# Nanobody variants against a Giardia ubiquitin-conjugating enzyme

An aspartate stands out at this site, a negative charge on a helix face that continues with valine and glycine. The target is the ubiquitin-conjugating enzyme E2-28.4 kDa from Giardia intestinalis, and the binder is a nanobody.

Target sequence: MSVRPQHPQIIQRHILKELRKTTPGVRLFMLKNNDLLELHFSVAGPKDTIYDNGIYHGRILLDMAHPTKPPNIQMITPSGRFETNRNICFSYTSFHPESWSPIITFTDIIVGFTSLFSDEAEGGIGLIKNVDKIAAKQYASDSRTFTCSACGADHTTLQLE

Starting nanobody: QVQLVETGGGLVQPGGSLRLSCTASGFTFRGYNMNWVRQAPGKGLEWLSLIYANFERTSYADSVKGRFTISRDNAKNTLYLQMNSLQPDDTAVYFCARTKFLSFGFLVSDHDHWGQGTQVTVSS

This is the structural model for those sequences.
């Protein structure tokens, strides 16, 4: 861990508050190594899309100055819609610091970005244009057996109700 | 072309209720975060509420929290606002607004399309 949070108690309080909430389709995870600057999440693919039945895993990367600076989001599991391990351009990330507010929750960010799964989506940083629907359906199926050793997520047993 | 049409406005007594509807066409309604915004006489636009495209998550401005309920019916391409406990300072033109792609929708500047609005008047 080469970077330490400037506001570790605030970050930890926000994380614990969100971990206690049940949000349909979303689950947050802390890393086992106690790194407060990286959170993981699993999110259900939007209903009535080619991503339906998928469970996708990603991460939120916090700036050391968080919550005064916005986070970034990356996908870990392939989906056919997002590049993996690359920052996704979206409001309330470092790409749009002018829109950031510390009252925006991690769950807000995760749920908000799921609109980018839209089949009408344009290109952008971290987005894949001209989605291959056959590959996307295969990725949705594959995502249901994904496991993450860093945070302990196990999609074979995870329920996102 | 994107079209949003608000209905359900009218005159109501203080403490009364109204339900606004917004019918959407020309885009994939289910894929967008949707908003209600209002403009009182002589004032600027005020964001009221957001419903996310997914997971039935909602957010409200403090001025309406607990009194207004946003909902959507994706099968009918329709957005709703249930307004209870209306007061005279709720008098405004109410607009349905679509969030830009890549935006959350909390700011009026995050919206790329509006309807013509529906008038709500609260007076005794």
């Amino acid at each position: 861990m080469s970077v330490r949070p400037q506001h570790p108690q605030i970050i930890q309080r926000h994380i614990l508050k969100e971990l206690r909430k049940t949000t349909p389709g979303v689950r947050l995870f802390m890393l086992k190594n106690n790194d407060l600057l990286e959170l993981h999440f699993s999110v259900a693919g939007p209903k009535d899309t080619i991503y339906d039945n998928g469970i996708y895993h990603g991460r939120i990367l916090l700036d050391m100055a968080h919550p005064t600076k916005p986070p970034n989001i990356q996908m870990i599991t392939p989906s056919g819609r997002f590049e993996t391990n690359r920052n996704i351009c979206f409001s309330y990330t470092s790409f749009h610091p002018e829109s950031w507010s510390p009252i925006i929750t991690f769950t807000d960010i995760i749920v908000g970005f799921t609109s980018l799964f839209s089949d009408e989506a344009e290109g952008g940083i971290g987005l894949i244009k001209n989605v291959d629907k056959i590959a996307a359906k295969q990725y949705a199926s594959d995502s249901r057996t994904f496991t993450c050793s860093a945070c302990g997520a196990d999609h074979t047993t995870l329920q996102l109700e | 072309q994107v079209q949003l049409v608000e209905t359900g406005g009218g005159l109501v007594q203080p403490g009364g209720s109204l339900r606004l509807s917004c019918t959407a066409s020309g885009f994939t309604f289910r894929g967008y975060n949707m908003n209600w915004v209002r403009q009182a006489p002589g004032k600027g636009l005020e964001w009221l509420s957001l419903i996310y495209a997914n997971f039935e998550r909602t957010s409200y401005a403090d001025s309406v929290k607990g009194r207004f309920t946003i909902s959507r019916d994706n099968a009918k391409n329709t957005l709703y606002l249930q307004m209870n406990s209306l007061q005279p300072d709720d008098t405004a033109v109410y607009f349905c607004a679509r969030t830009k792609f890549l935006s959350f929708g909390f700011l009026v500047s995050d919206h790329d399309h509006w309807g013509q609005g529906t008038q709500v008047t609260v007076s005794s």

All structures and effects on binding here are computed, not measured. Numbering runs sequentially along each chain, without an antibody scheme.

At the start, the nanobody's CDR2 lies against that helix, around target Asp108 and Val111, while CDR3 reaches the target loop from Phe90 to Tyr92. Every mutation is in the nanobody, and each mutant is built on and compared with the template, the best design so far.

## Phenylalanine 27 to tyrosine, phenylalanine 55 to isoleucine

Changing phenylalanine 27 to tyrosine and phenylalanine 55 to isoleucine is predicted to be very damaging. Phe27 has no stable contact, but Phe55 rests against target Gly25, Val43, Ala44, Val111 and Thr114. The mutant cannot be placed reliably. I suspect the lost ring at 55, though the two mutations are not separated.

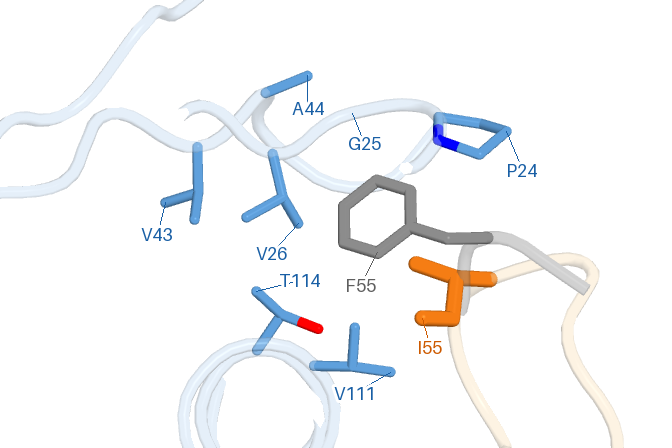
Phenylalanine 55 to isoleucine near target Val43 and Val111, with the old side chain gray, the new one orange and target residues blue. The close-ups each come from a single predicted structure, whose polar contacts are dashed; only those that persist from model to model count as bonds in the text.

## Arginine 30 to serine

With arginine 30 to serine, computed binding goes down. Arg30 only grazes target Lys47, Asp48 and Thr49, yet the mutant has no dependable docked position. Such light contacts do not explain the result.

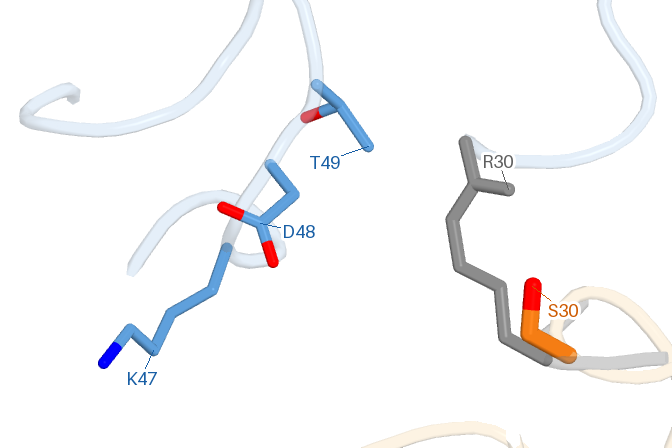
Arginine 30 to serine beside target Lys47, Asp48 and Thr49.

## Phenylalanine 104 to leucine

The phenylalanine 104 to leucine mutant ranks far better and becomes the template. Leucine keeps the ring's contacts with target Phe90, Tyr92 and Ile109, trades target Ile104 for Asp108 and Gly112, and adds a backbone hydrogen bond to target Ser91.

Hydrogen bonds also appear from nanobody Tyr52, Asn54 and Asp110 to target Asp108, the Thr114 backbone and Tyr92, respectively. The smaller side chain probably lets both loops seat more closely.

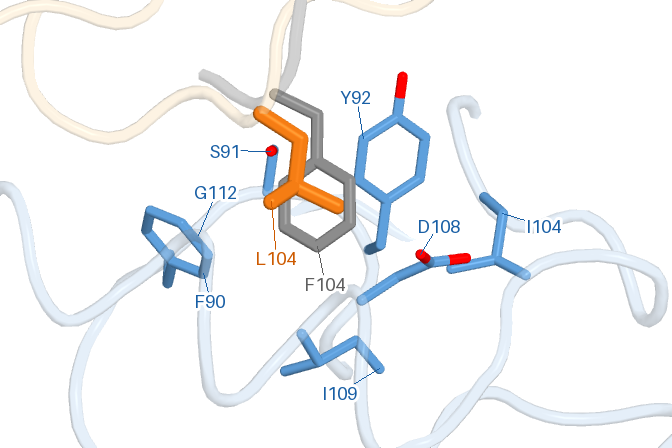
Phenylalanine 104 to leucine among target Phe90, Tyr92, Asp108 and Gly112.

## Tyrosine 52 to serine, phenylalanine 55 to serine

Computed binding falls sharply with tyrosine 52 to serine plus phenylalanine 55 to serine. In the template both rings touch target Val111, and Tyr52 hydrogen-bonds to target Asp108. No convincing complex emerges with the serines, presumably because they are too small and polar to cover this surface.

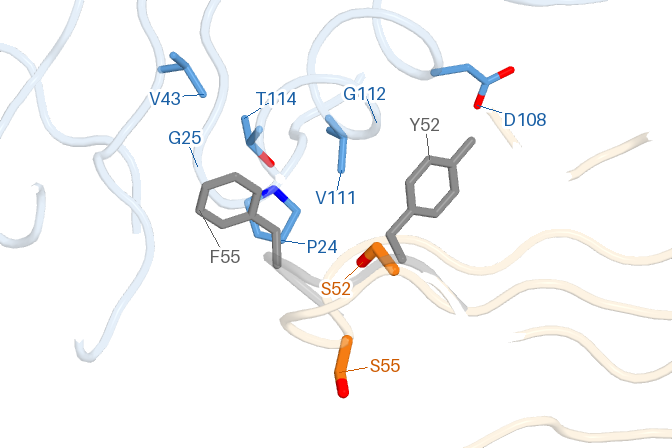
Tyrosine 52 to serine and phenylalanine 55 to serine, laid onto the template's pose near target Val43, Asp108 and Val111.

## Arginine 57 to tyrosine, leucine 102 to glycine

Together, arginine 57 to tyrosine and leucine 102 to glycine make the nanobody far less likely to bind, by the model. The mutations remove Arg57's salt bridge to target Asp108 and Leu102's packing against target Leu116. The mutant's placement is uncertain, and I cannot divide the blame.

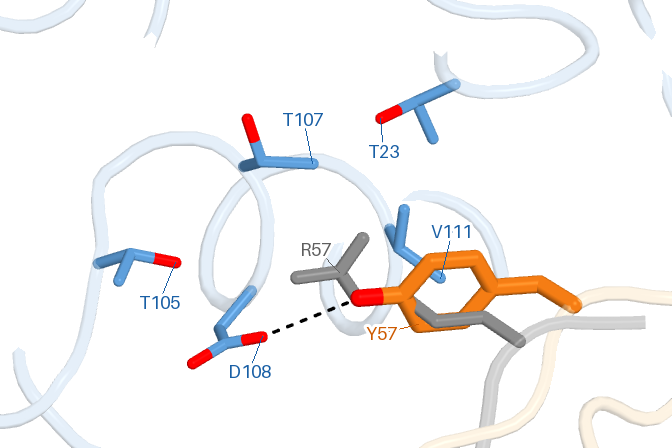
Arginine 57 to tyrosine near target Thr107, Asp108 and Val111.

## Asparagine 54 to tyrosine

Mutating asparagine 54 to tyrosine is predicted to be harmful. Asn54 touches target Pro46 and hydrogen-bonds to both the side chain and backbone of target Thr114. Tyrosine lies against those residues and target Ser115 but makes neither bond, so extra bulk seems a poor substitute for the amide.

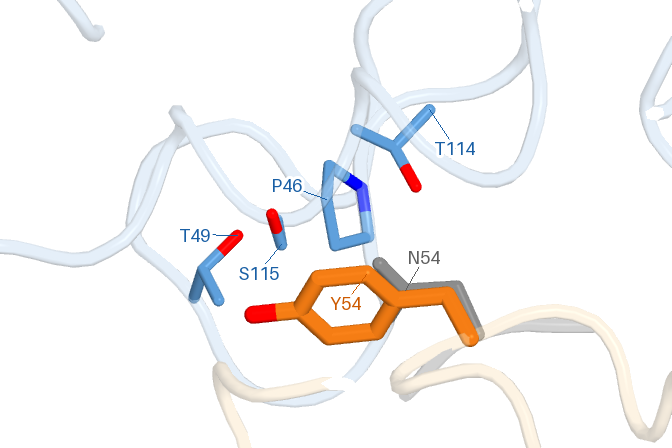
Asparagine 54 to tyrosine beside target Pro46, Thr114 and Ser115.

## Glutamate 56 to glycine

Computed binding goes up with glutamate 56 to glycine, which is carried forward. Neither residue has a lasting target contact, although nanobody Arg30 gains a hydrogen bond to the backbone of target Asp48. The effect looks indirect: glycine may ease the CDR2 turn, or losing a negative charge may help.

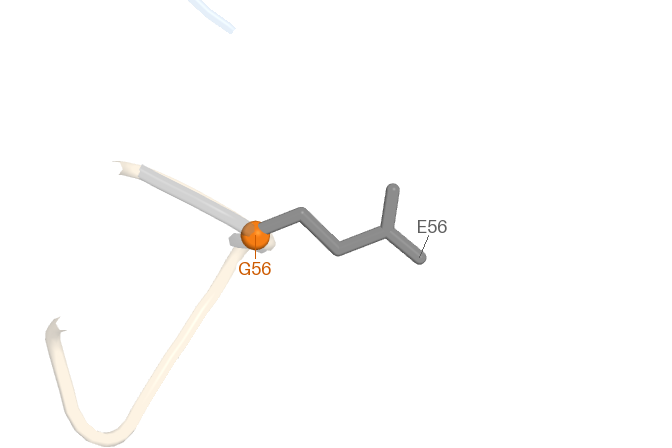
Glutamate 56 to glycine, with no target residue close enough to draw.

## Glycine 31 to serine, leucine 102 to glycine

Combining glycine 31 to serine with leucine 102 to glycine is predicted to be advantageous, and both enter the template. Ser31 only brushes target Ser115 and Ser118. Gly102 gives up leucine's packing against target Cys89 and Leu116, but its backbone keeps the hydrogen bond to target Ser91 and adds another.

Nanobody Phe101 gains target Ser115, Ser118 and Ala121, while nanobody Arg30, Asn54 and Phe55 lose some contact. Neither mutation can take sole credit, but glycine at 102 is evidently acceptable in this setting.

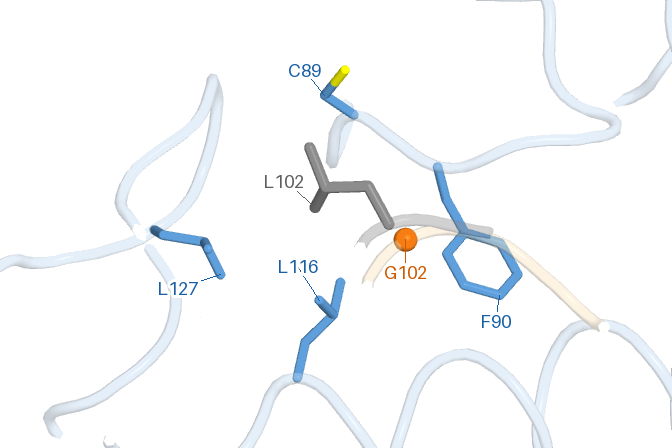
Leucine 102 to glycine near target Cys89, Phe90 and Leu116.

## Leucine 104 to phenylalanine, aspartate 112 to asparagine

The mutant with leucine 104 to phenylalanine and aspartate 112 to asparagine ranks far worse. The ring picks up target Ile109 but loses leucine's contacts with target Tyr92 and Gly112. Nanobody position 112 makes no steady contact either way. Given the earlier single mutation at 104, phenylalanine is the likelier cause.

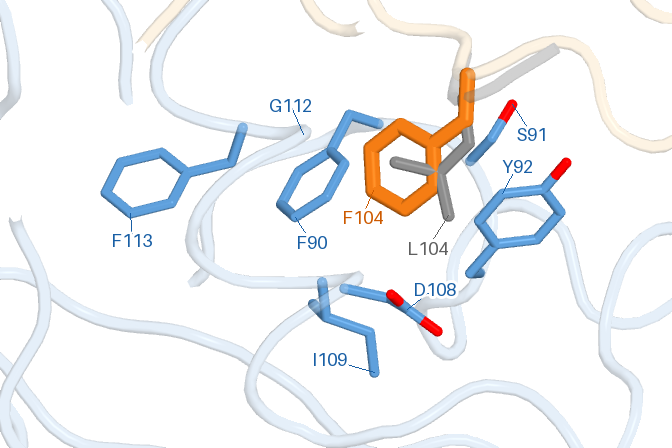
Leucine 104 to phenylalanine among target Phe90, Tyr92 and Ile109.

## Arginine 57 to tyrosine

On its own, arginine 57 to tyrosine lowers computed binding. Tyrosine preserves the packing against target Thr107, Asp108 and Val111 and adds target Thr23, but the salt bridge to Asp108 becomes a hydrogen bond. The aspartate appears to prefer a charged partner.

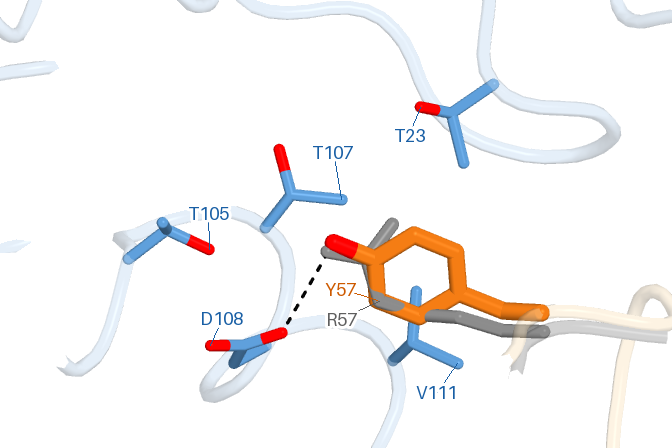
Arginine 57 to tyrosine beside target Thr23, Thr107 and Asp108.

## Phenylalanine 101 to glutamate

Changing phenylalanine 101 to glutamate is predicted to be damaging. The ring spans target Ser115, Ser118, Glu120 and Ala121, whereas glutamate keeps only Ala121, hydrogen-bonding to its backbone. Lost packing and repulsion from target Glu120 are both plausible reasons.

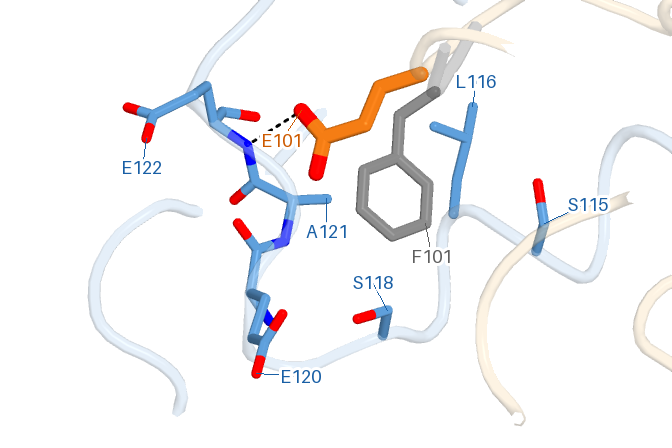
Phenylalanine 101 to glutamate near target Ser115, Glu120 and Ala121.

## Asparagine 33 to glutamine, asparagine 54 to leucine

With asparagine 33 to glutamine and asparagine 54 to leucine, computed binding drops steeply. Position 33 just skims target Gly112 before and after. Leu54 touches target Pro46 and Thr114 but cannot make asparagine's hydrogen bond to the latter. That echoes tyrosine at 54, although Gln33 may contribute to the larger loss.

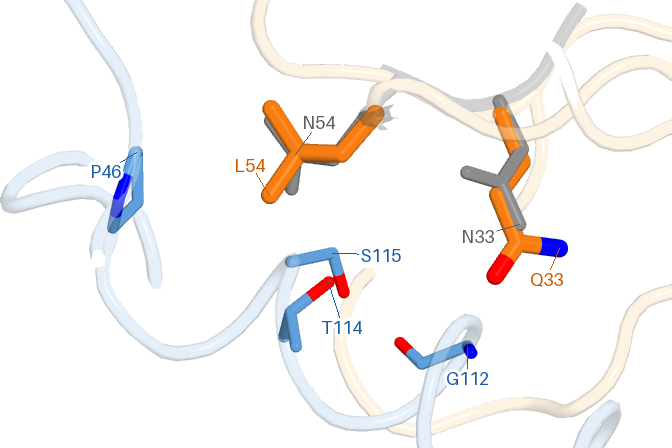
Asparagine 33 to glutamine and asparagine 54 to leucine, with target Pro46, Gly112 and Thr114.

## Tyrosine 52 to phenylalanine, arginine 57 to tyrosine

Pairing tyrosine 52 to phenylalanine with arginine 57 to tyrosine gives a mutant that ranks worse. Phe52 still covers target Val111 and Gly112 but lacks the hydroxyl that bonds to target Asp108. Tyr57 hydrogen-bonds to that aspartate's side chain and backbone in place of the salt bridge. Since Tyr57 alone also ranks worse, the value of the hydroxyl at 52 is unresolved.

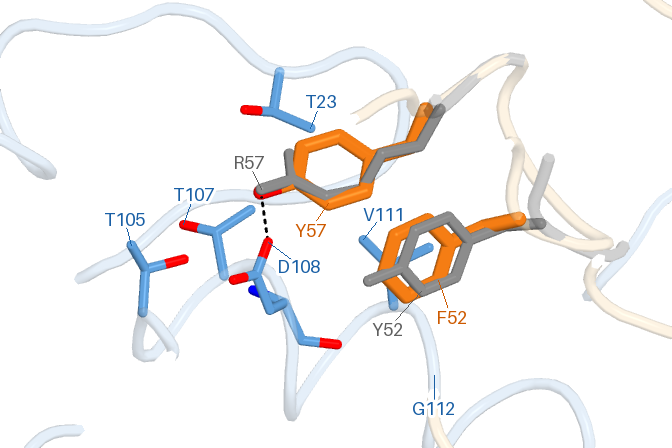
Tyrosine 52 to phenylalanine and arginine 57 to tyrosine around target Asp108 and Val111.

## Tyrosine 52 to histidine

By the model, the tyrosine 52 to histidine mutant is less likely to bind. Histidine touches target Asp108 and Val111, but hydrogen-bonds to the backbone of target Gly112 instead of to Asp108. The shorter ring probably cannot reproduce tyrosine's reach.

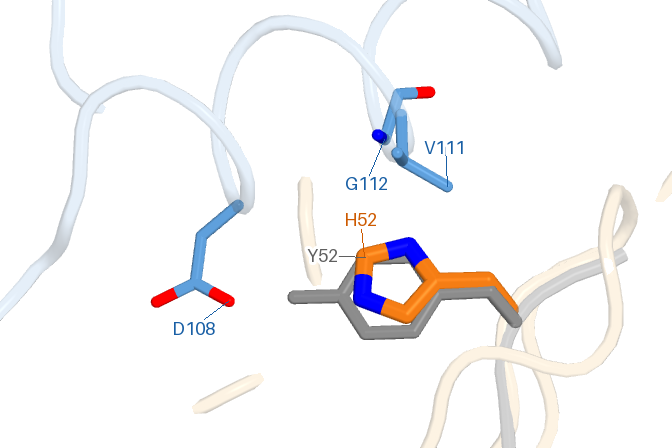
Tyrosine 52 to histidine beside target Asp108, Val111 and Gly112.

## Tyrosine 52 to glycine

Taking tyrosine 52 to glycine is predicted to be severely harmful. The position loses its hold on target Asp108, Val111 and Gly112 entirely. Set against histidine's milder loss, this suggests that ring packing matters in its own right.

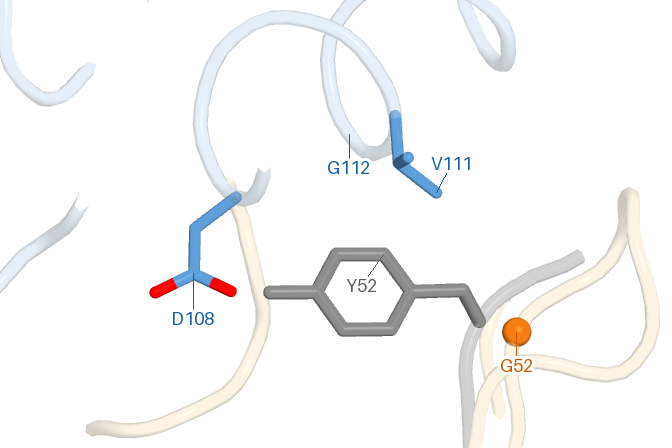
Tyrosine 52 to glycine, with target Asp108, Val111 and Gly112.

## Phenylalanine 106 to alanine

Computed binding goes down with phenylalanine 106 to alanine. The ring makes only glancing contact with target Tyr92 and Asp108, and alanine has no stable contact. However, nanobody Gly102 and Ser103 lose hydrogen bonds to target Ser91, and nanobody Leu104 leaves target Gly112, so Phe106 may brace CDR3.

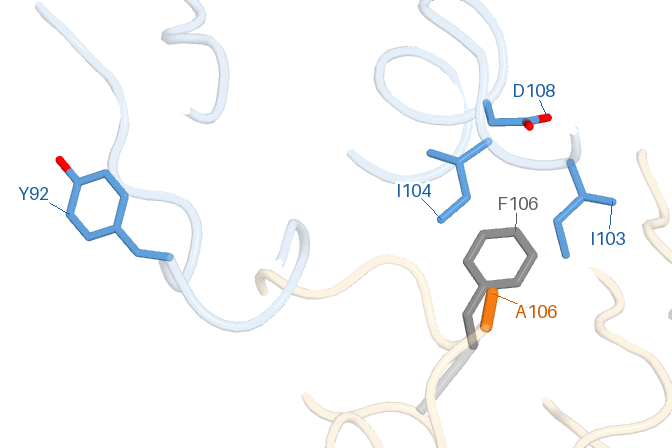
Phenylalanine 106 to alanine near target Tyr92 and Asp108.

## Phenylalanine 55 to tyrosine

The phenylalanine 55 to tyrosine mutation is predicted to be tolerated, ranking about the same, and the template keeps phenylalanine. Both rings touch target Pro24, Gly25, Ala44 and Val111. Tyrosine exchanges target Val43 for Val26 and Thr114 and hydrogen-bonds to the Ala44 backbone, apparently an even trade.

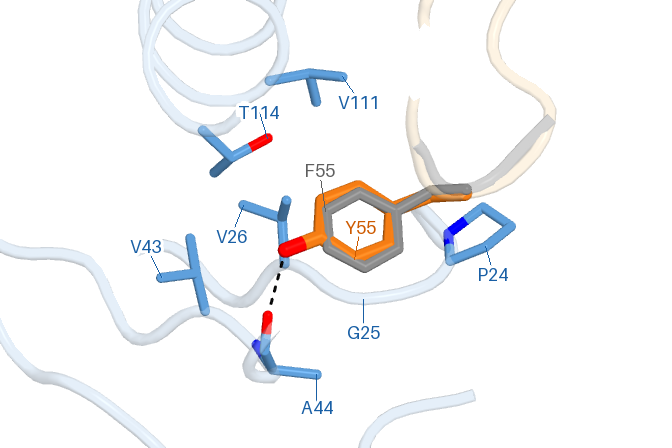
Phenylalanine 55 to tyrosine among target Gly25, Ala44 and Val111.

## The final design and what the target wants

The best design overall carries glycine 31 to serine, glutamate 56 to glycine, leucine 102 to glycine and phenylalanine 104 to leucine. It ranks far better than the start, and its interface is predicted with confidence.

Final nanobody: QVQLVETGGGLVQPGGSLRLSCTASGFTFRSYNMNWVRQAPGKGLEWLSLIYANFGRTSYADSVKGRFTISRDNAKNTLYLQMNSLQPDDTAVYFCARTKFGSLGFLVSDHDHWGQGTQVTVSS

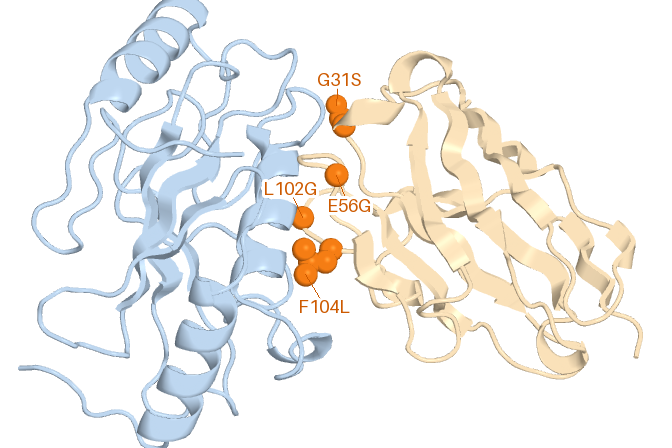
The final complex, with the target pale blue, the nanobody pale orange and side chains that differ from the start as orange spheres.

In CDR2, the predictions favor meeting target Asp108 with Arg57's positive charge and with Tyr52, whose ring also covers target Val111 and Gly112. Position 55 suits phenylalanine or tyrosine against the patch around target Gly25 and Ala44. Position 54 does best with asparagine, a compact hydrogen-bonding partner for target Thr114, and glycine is preferred to glutamate at 56.

In CDR3, they favor leucine at 104 against target Phe90 and Tyr92, backbone hydrogen bonding from 102 to target Ser91, and phenylalanine at 101 beside target Ala121. In CDR1, Thr28 and Tyr32 hydrogen-bond to target Glu120, though neither is tested by mutation.

The nanobody changes to avoid, by these predictions, are shrinking 52, putting bulky residues at 54, removing the charge at 57, placing an acid at 101 and restoring phenylalanine at 104. Nanobody Arg30 and Phe106 are also worth keeping, since trimming either lowers computed binding despite their slight contact with the target.